Student: The target is HepT-like domain-containing protein, a bacterial protein.
Target sequence: MIMIPNGEKEVYRYLRQAIHDEMSFLEGLCKEIEPVIAKAERADQEDLVIYSRAAGSILHDFYTGIERIFQAISKHLDGGLPKGERWHIELLESMAESRRTRPQVISADLKEELKEYLGFRHLFRNIYGIELKWDKLKDLLLRLRESIWEEFRKTLEQFDDFLHEMLEKNEEKRLEGRAPDDRDSGSSGSI
Starting minibinder design: NKMSVAEVFKYLVKEMGYNKEEMAKLYKWLMDNLKDNEKSAKAALKKVKKKGGDDSEEKIEALEAYLENIKDMKKELKKAYKEAVAAQ

Backbone model:
């Protein structure tokens, strides 16, 4: 993990690495979906509870991982995390908005899909007395595997392109100056 | 650390901003789960009563208690949903 020094350039490098690391974890998590479904489809009815627990864990950890990415972006480009008991939903909503310091991270449509997964995580952590059946959890897993993960991966690749462009702009600015480097962290994107 | 369904619904509306459509989808999803749980438990109860065995009375009592709990949870879920939607 690269420690963040003072400099605008180091923030962009840190974010690129943090996003890369978490996307690698999330990719591995999403690859578990197909084997779990395949095994559940072959399982006896009495054993489906094992796969329901696996599904719940995957869905919980999926949202937790994407939220870590959003927290990193909010902390370093948006001036901090949302405050208060509503911070989870406010963080998600902020990622669908452009800011002076950065473009939107996800589309409004993807935000609405992810809101369902955030709600599921809260339900999974908290509700007592309702056994969630495999066939109900399977639908959430399938949507994640079939569309949501790919949409998220693509939009984070686009956001990484933005971070790369910010690094390139800083390099071009330095070269155009042809004088000793100005240590002004020069981005107009103050948070 | 565990919450009733009414407490979860209130949190989703008040703190997470769930609208009426989102609450309706969640309500239906949870109710369908309870109906499926009920169907499975009724089938298991019928099978245990027909087969019998050393511990069938204990299994029957557990399944009947579970079915009664499902009945209570359906009532609680419907009440929680109506209250959450009415507060919006």
């Amino acid at each position: 993990m690269i420690m963040i020094p003072n400099g605008e350039k180091e923030v962009y490098r840190y974010l690129r690495q943090a996003i890369h690391d978490e996307m690698s974890f999330l990719e591995g998590l999403c690859k578990e979906i197909e084997p779990v479904i395949a095994k559940a489809e072959r399982a006896d009815q009495e054993d489906l509870v094992i796969y329901s627990r696996a599904a719940g864990s995957i869905l919980h950890d999926f949202y937790t991982g994407i939220e870590r990415i959003f927290q990193a972006i909010s902390k370093h480009l948006d001036g901090g995390l949302p405050k208060g008991e509503r911070w989870h939903i406010e963080l998600l909503e902020s990622m669908a908005e452009s800011r002076r310091t950065r473009p939107q991270v996800i589309s409004a449509d993807l935000k609405e899909e992810l809101k369902e997964y955030l709600g599921f995580r809260h339900l999974f952590r908290n509700i007592y007395g309702i056994e969630l059946k495999w066939d109900k959890l399977k639908d959430l897993l399938l949507r994640l595997r079939e569309s949501i993960w790919e949409e998220f991966r693509k939009t984070l690749e686009q956001f990484d392109d933005f971070l790369h462009e910010m690094l390139e702009k800083n390099e071009e600015k330095r070269l155009e100056g042809r004088a000793p480097d100005d240590r002004d962290s020069g981005s107009s994107g103050s948070i | 650390n565990k919450m009733s369904v009414a407490e979860v619904f209130k949190y989703l509306v008040k703190e997470m901003g769930y609208n009426k459509e989102e609450m309706a989808k969640l309500y239906k999803w949870l109710m369908d789960n309870l109906k499926d749980n009920e169907k499975s438990a009724k089938a298991a109860l019928k099978k245990v009563k027909k087969k019998g065995g050393d511990d069938s009375e204990e299994k029957i009592e557990a399944l009947e208690a579970y079915l009664e709990n499902i009945k209570d949870m359906k009532k609680e879920l419907k009440k929680a949903y109506k209250e959450a939607v009415a507060a919006q």

Tutor: Nothing here comes from a lab: the structures are predicted, and each effect is judged by how favourably a structure prediction model scores the interface.

Student: The first edit is Trp29 to Tyr, in the binder's helix 2. What does Trp29 touch beforehand, and does the edit help?

Tutor: The starting design has no reliably placed complex, so Trp29's contacts can't be read. The variant is predicted to bind worse, and the starting design remains the working design. Tyr29 has no dependable placement either, so the contacts offer no explanation.

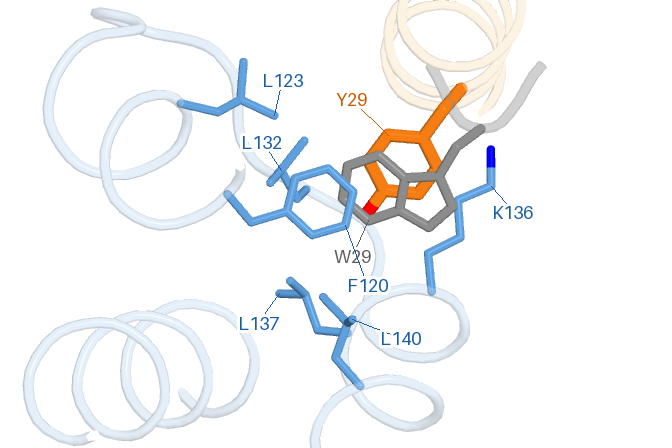
Close-up of Trp29 to Tyr, with the old side chain in gray, the new one in orange and target residues including Phe120, Leu132 and Leu137 in blue. These views use one predicted model apiece and draw its polar contacts as dashes; only those that persist from model to model count as bonds in the text.

Student: Next is Met16 to Leu, in helix 1. Met16's contacts are just as unreadable. What happens?

Tutor: This variant is predicted to bind far more tightly, and it becomes the working design. Contacts can now be read: Leu16 rests against the target's Leu118, and its backbone hydrogen-bonds to Lys115. A greasy side chain probably suits Leu118, though why Leu beats Met is unclear without the earlier contacts.

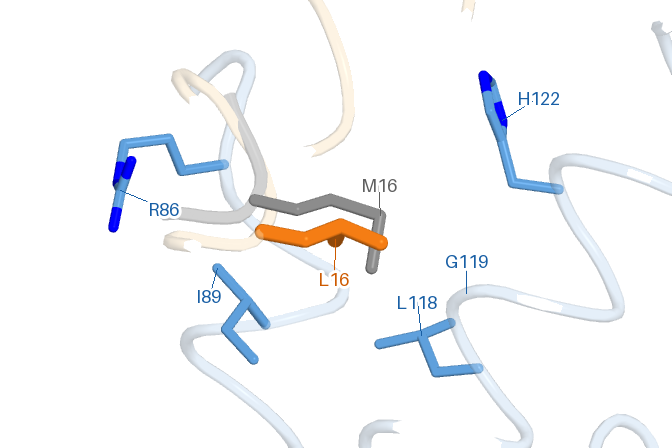
Close-up of Met16 to Leu, with the target's Ile89, Leu118 and His122 among the residues drawn.

Student: Then Ser40 to Asp, in helix 2. Ser40 only grazes the target's Lys133. Does a charge there matter?

Tutor: The edit is predicted to make the binder bind better, by a plain margin, and it is carried forward. Asp40 forms a salt bridge with Lys133. The likely reason is simple charge pairing, which serine can't offer.

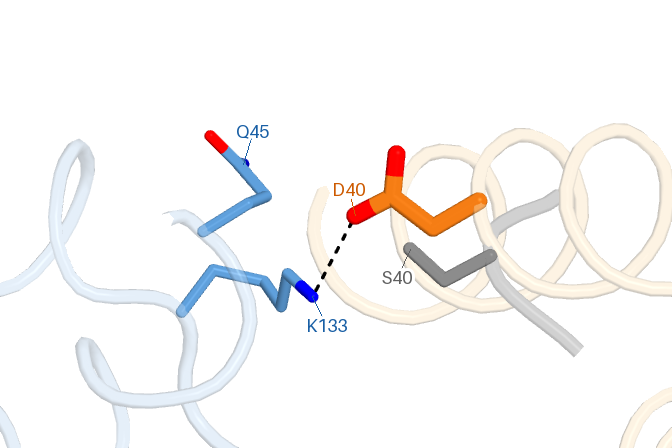
Close-up of Ser40 to Asp, with the target's Gln45 and Lys133 drawn.

Student: Asn37 to Lys is also in helix 2. Asn37's side chain hydrogen-bonds to the backbone of the target's Glu131, and it lies against Lys133. What does lysine do?

Tutor: It is predicted to bind much more weakly, so the edit is dropped. Lys37 keeps the hydrogen bond and touches both Glu131 and Lys133, but contacts from the binder's Met3, Val5 and Leu30 disappear. A second positive charge beside Lys133 may be the problem.

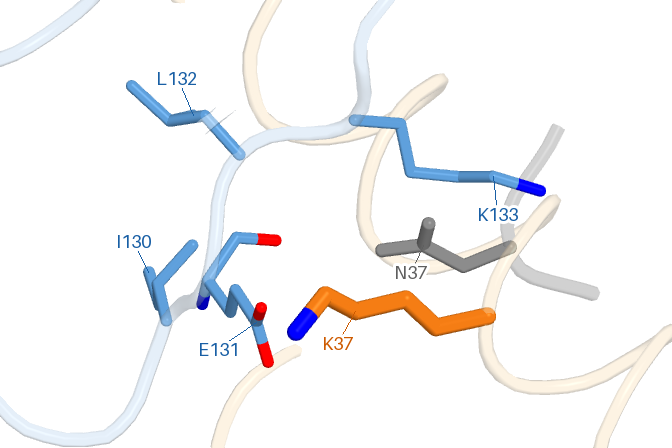
Close-up of Asn37 to Lys, with the target's Ile130, Glu131, Leu132 and Lys133 drawn.

Student: What about Asp36 to Asn? Asp36 has a salt bridge with the target's Lys136 and touches Lys133, but sits near the like-charged Asp135.

Tutor: The variant is predicted to bind far worse, and the working design doesn't change. Asn36 still touches Lys133, but the salt bridge is gone. Perhaps asparagine falls between two stools, with neither a charge for Lys136 nor a greasy surface to offer instead.

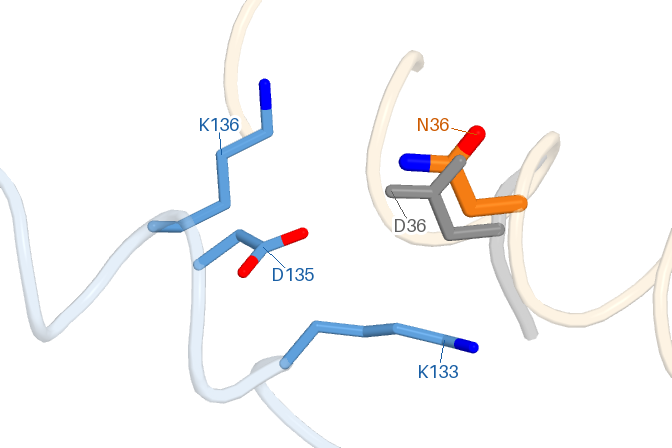
Close-up of Asp36 to Asn, with the target's Lys133, Asp135 and Lys136 drawn.

Student: Now four edits together: Leu12 to Gly, Glu15 to Arg, Gly17 to Tyr and Glu22 to Arg. Leu12 grazes the target's Gly119 and His122, Glu15 sits near the like-charged Glu85, and Gly17's backbone hydrogen-bonds to Lys115. Glu22 has a salt bridge with Lys115, though Glu112 is close by. What is the joint effect?

Tutor: Together they are predicted to weaken binding by a large margin, and none is kept. Arg15 does gain a salt bridge with Glu85, and Tyr17 reaches Leu123. But Arg22 now faces Lys115, positive against positive, which may contribute. The edits can't be separated, so no single one takes the blame.

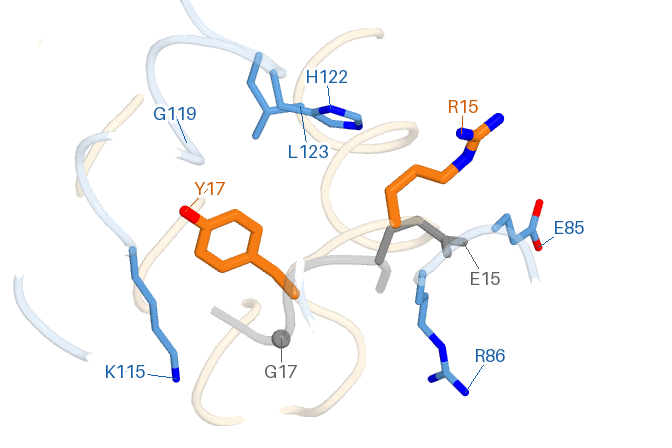
Close-up of Glu15 to Arg and Gly17 to Tyr, with the target's Glu85, Lys115 and Leu123 among the residues drawn.

Student: Another group, all in helix 1: Tyr11 to Trp, Leu12 to Ile, Lys14 to Ala and Leu16 to Arg. Tyr11 lies against the target's His122, Leu12 grazes Gly119 and His122, Lys14's backbone hydrogen-bonds to Arg86, and Leu16 sits on Leu118. Does this combination fare better?

Tutor: No, it is predicted to bind far more weakly, so the working design stands. Trp11 adds Asn126 to its contacts, Ile12 touches His122 and Leu123, and Ala14 merely brushes Arg86. Arg16 gains a hydrogen bond to His122 and also meets Ile89 and Leu118. One suspect is that charge beside greasy residues, but the group hides each edit's share.

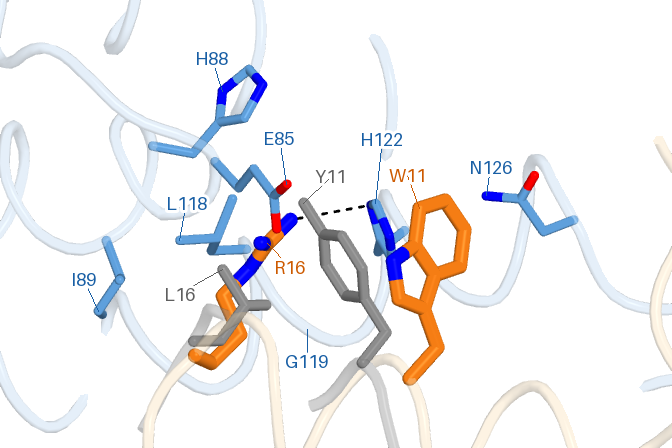
Close-up of Leu16 to Arg and Tyr11 to Trp, with the target's Ile89, Leu118, His122 and Asn126 among the residues drawn.

Student: The next variant combines Glu15 to Val, Trp29 to Tyr, Leu30 to Glu and Met73 to Ile. Glu15 is near the target's Glu85. Trp29 now has visible contacts: Phe120, Leu132, Lys136 and Leu137. Leu30 touches Leu123 and Ile130, and Met73, in helix 3, touches Gly129 and Ile130. And the result?

Tutor: It is predicted to bind far worse, and all four edits are set aside. The model no longer places the binder with confidence, so there are no new contacts to read. Putting a charged Glu30 where leucine met greasy residues is a plausible cost, but it isn't tested alone here.

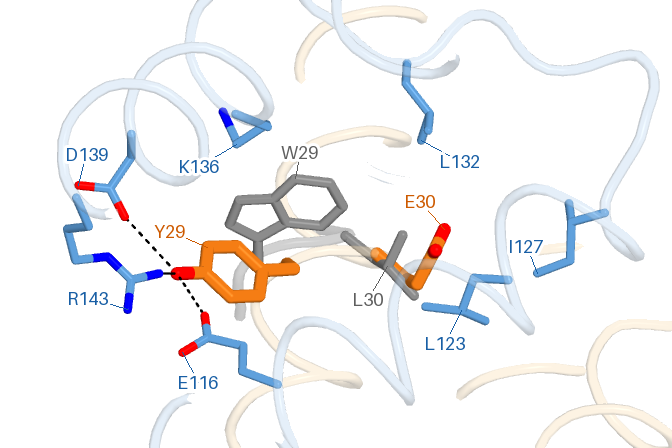
Close-up of Trp29 to Tyr and Leu30 to Glu, with the target's Leu123, Leu132 and Lys136 among the residues drawn.

Student: Lys14 to Phe is a single edit. Lys14's backbone hydrogen-bonds to the target's Arg86. Does phenylalanine belong there?

Tutor: The model favours it: the variant is predicted to bind more tightly, a plain gain, and becomes the working design. Phe14 itself only skims Arg86, while Leu12 now rests on His122 and Leu16 on Ile89. Some contacts from Tyr18 and Glu22 are lost, so the picture is mixed. Removing a positive charge near Arg86 may help.

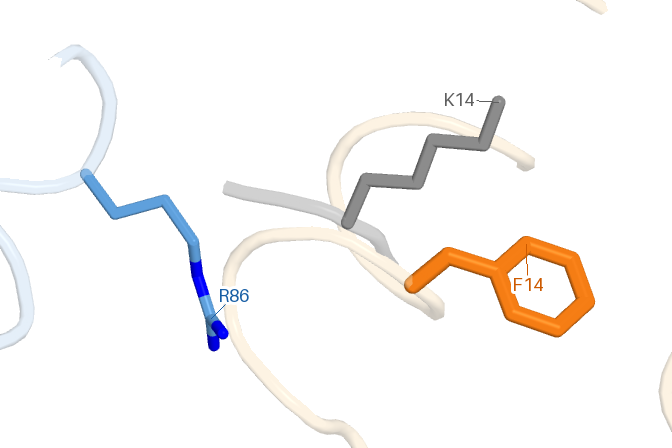
Close-up of Lys14 to Phe, with the target's Arg86 drawn.

Student: Position 29 again, this time Trp29 to Lys. Trp29 touches the target's Phe120, Leu123, Leu132, Lys136 and Leu137, and its side chain hydrogen-bonds to the backbone of Lys136. Can lysine stand in?

Tutor: Apparently not. The variant is predicted to bind much more weakly, the confident placement is lost, and the edit goes no further. Lysine probably suits this spot badly because it swaps a broad aromatic surface for a positive charge, among greasy residues and near Lys136.

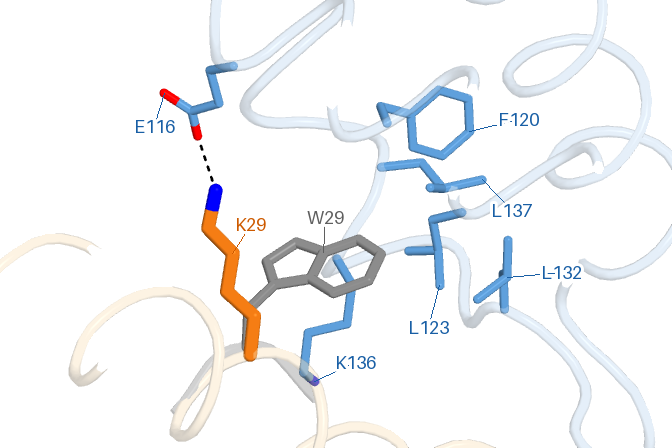
Close-up of Trp29 to Lys, with the target's Phe120, Leu123, Leu132, Lys136 and Leu137 among the residues drawn.

Student: Four more together: Glu15 to Gln, Gly17 to Glu, Asp36 to Leu and Ile70 to Leu. The backbones of Glu15 and Gly17 hydrogen-bond to the target's Arg86 and Lys115. Asp36 pairs with Lys136 near Asp135, and Ile70, in helix 3, has no steady contact. What do they do jointly?

Tutor: As a set they are predicted to improve binding, by a plain margin, and all four are carried forward. Glu17 forms a salt bridge with Arg86, though Glu93 is close. Leu36 gives up its charge pair but lies along Lys133 and Lys136, while Gln15 and Leu70 make only light contact. The new salt bridge is a reasonable candidate for the gain, but nothing isolates it.

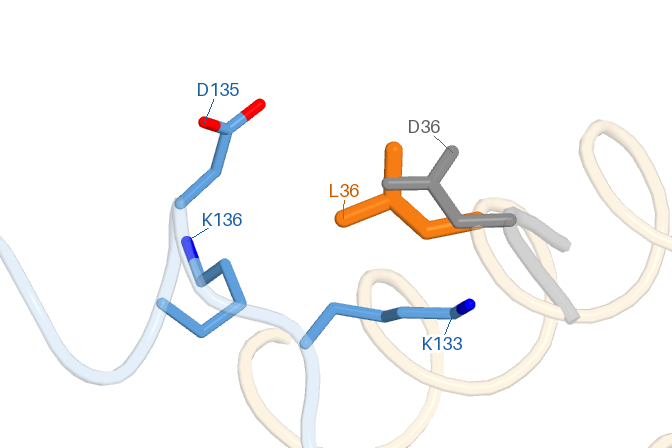
Close-up of Asp36 to Leu, with the target's Lys133, Asp135 and Lys136 drawn.

Student: Lys47 to Ala, in helix 2, changes a residue with no steady target contact. Does it register at all?

Tutor: Hardly: predicted binding is about the same, and the edit isn't adopted. Ala47 has no steady contact either, which probably explains the indifference.

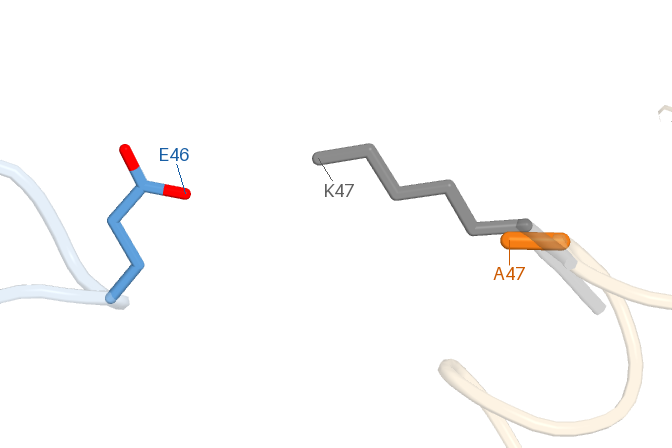
Close-up of Lys47 to Ala, with the target's Glu46 drawn.

Student: And Leu12 to Phe? Leu12 now lies against the target's Gly119, His122 and Leu123.

Tutor: This one is predicted to bind far worse, so leucine stays. Phe12 keeps Gly119 and Leu123 but loses His122, and contacts from Val8 and Phe14 vanish too. Phenylalanine may simply be too big for the space.

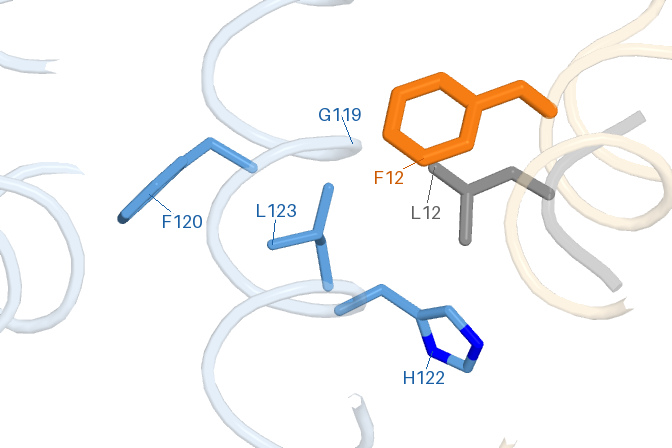
Close-up of Leu12 to Phe, with the target's Gly119, Phe120, His122 and Leu123 drawn.

Student: Leu34 to Ala, in helix 2, trims a side chain that sits on the target's Ile130. What is the effect?

Tutor: The variant is predicted to bind more weakly, a plain loss, and it is not kept. Ala34 barely reaches Ile130, and the likely cause is the lost greasy surface.

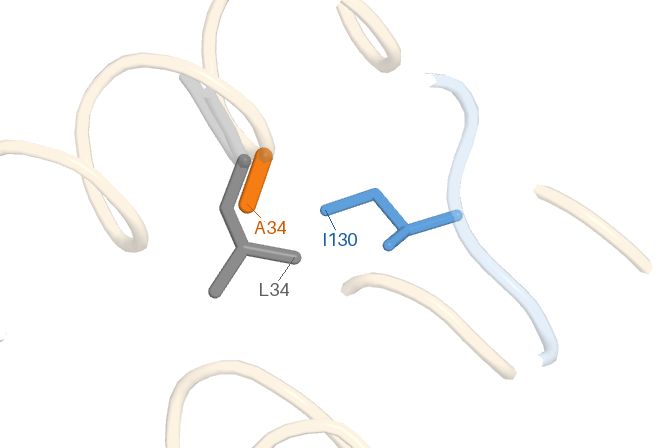
Close-up of Leu34 to Ala, with the target's Ile130 drawn.

Student: Then the opposite change, Leu34 to Trp, starting from the same contact with Ile130?

Tutor: Predicted binding is about the same, so the working design keeps leucine. Trp34 still covers Ile130, and Asn33 and Asn37 pick up extra contacts nearby. A large greasy side chain of either shape seems to serve.

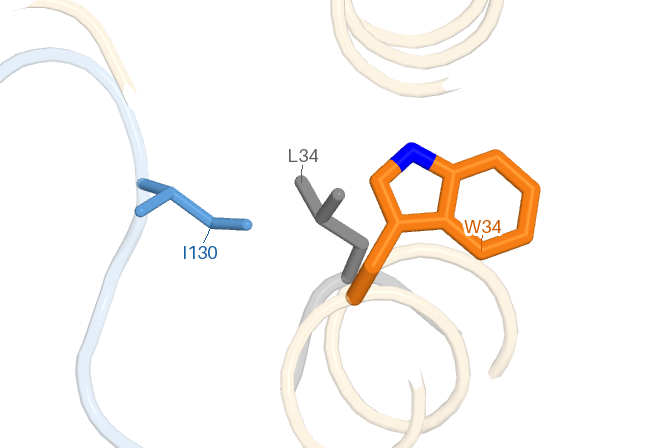
Close-up of Leu34 to Trp, with the target's Ile130 drawn.

Student: So which design comes out best overall?

Tutor: It is the working design as it stands, with Phe14, Leu16, Gln15, Glu17, Leu36, Asp40 and Leu70 in place of the original residues. It is predicted to bind far more tightly than the starting design.
Best design: NKMSVAEVFKYLVFQLEYNKEEMAKLYKWLMDNLKLNEKDAKAALKKVKKKGGDDSEEKIEALEAYLENLKDMKKELKKAYKEAVAAQ

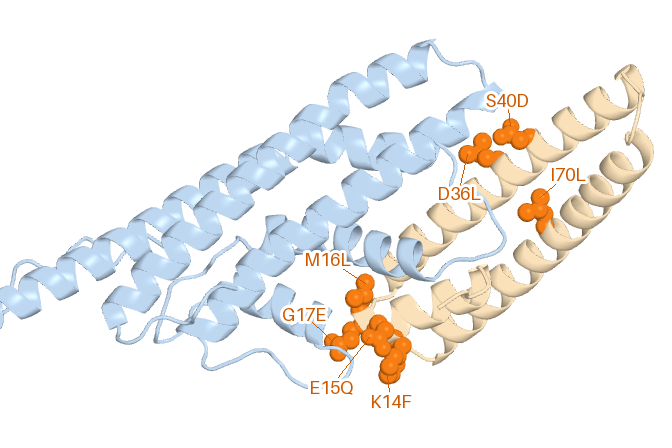
The whole final complex, with the target in pale blue, the binder in pale orange, and the side chains that differ from the start as orange spheres.

Student: What does this target want from a binder?

Tutor: The predictions favor a greasy core with charges matched around it. Trp29 is the clearest anchor, set among the target's Phe120, Leu123, Leu132 and Leu137: lysine fails there, and tyrosine is in two losing variants, once alone and once in a group. Position 16 favors leucine, near Ile89 and Leu118. Position 12 also favors leucine, since phenylalanine alone does badly. Position 34 needs a large greasy side chain over Ile130, either leucine or tryptophan, but not alanine.

Around that core, Asp40 pairs with Lys133, and Asn37 is better left alone than turned into lysine. Glu22 pairs with Lys115 and Glu17 with Arg86, though both positions were edited only within groups. At 36, asparagine does poorly; leucine is in a winning group, so its own share is uncertain. Phenylalanine is preferred to lysine at 14, for reasons the contacts leave open. What to avoid is positive charge near Lys115, Lys133 or Lys136, and charge set among the greasy residues. Position 47, away from the interface, seems free to vary.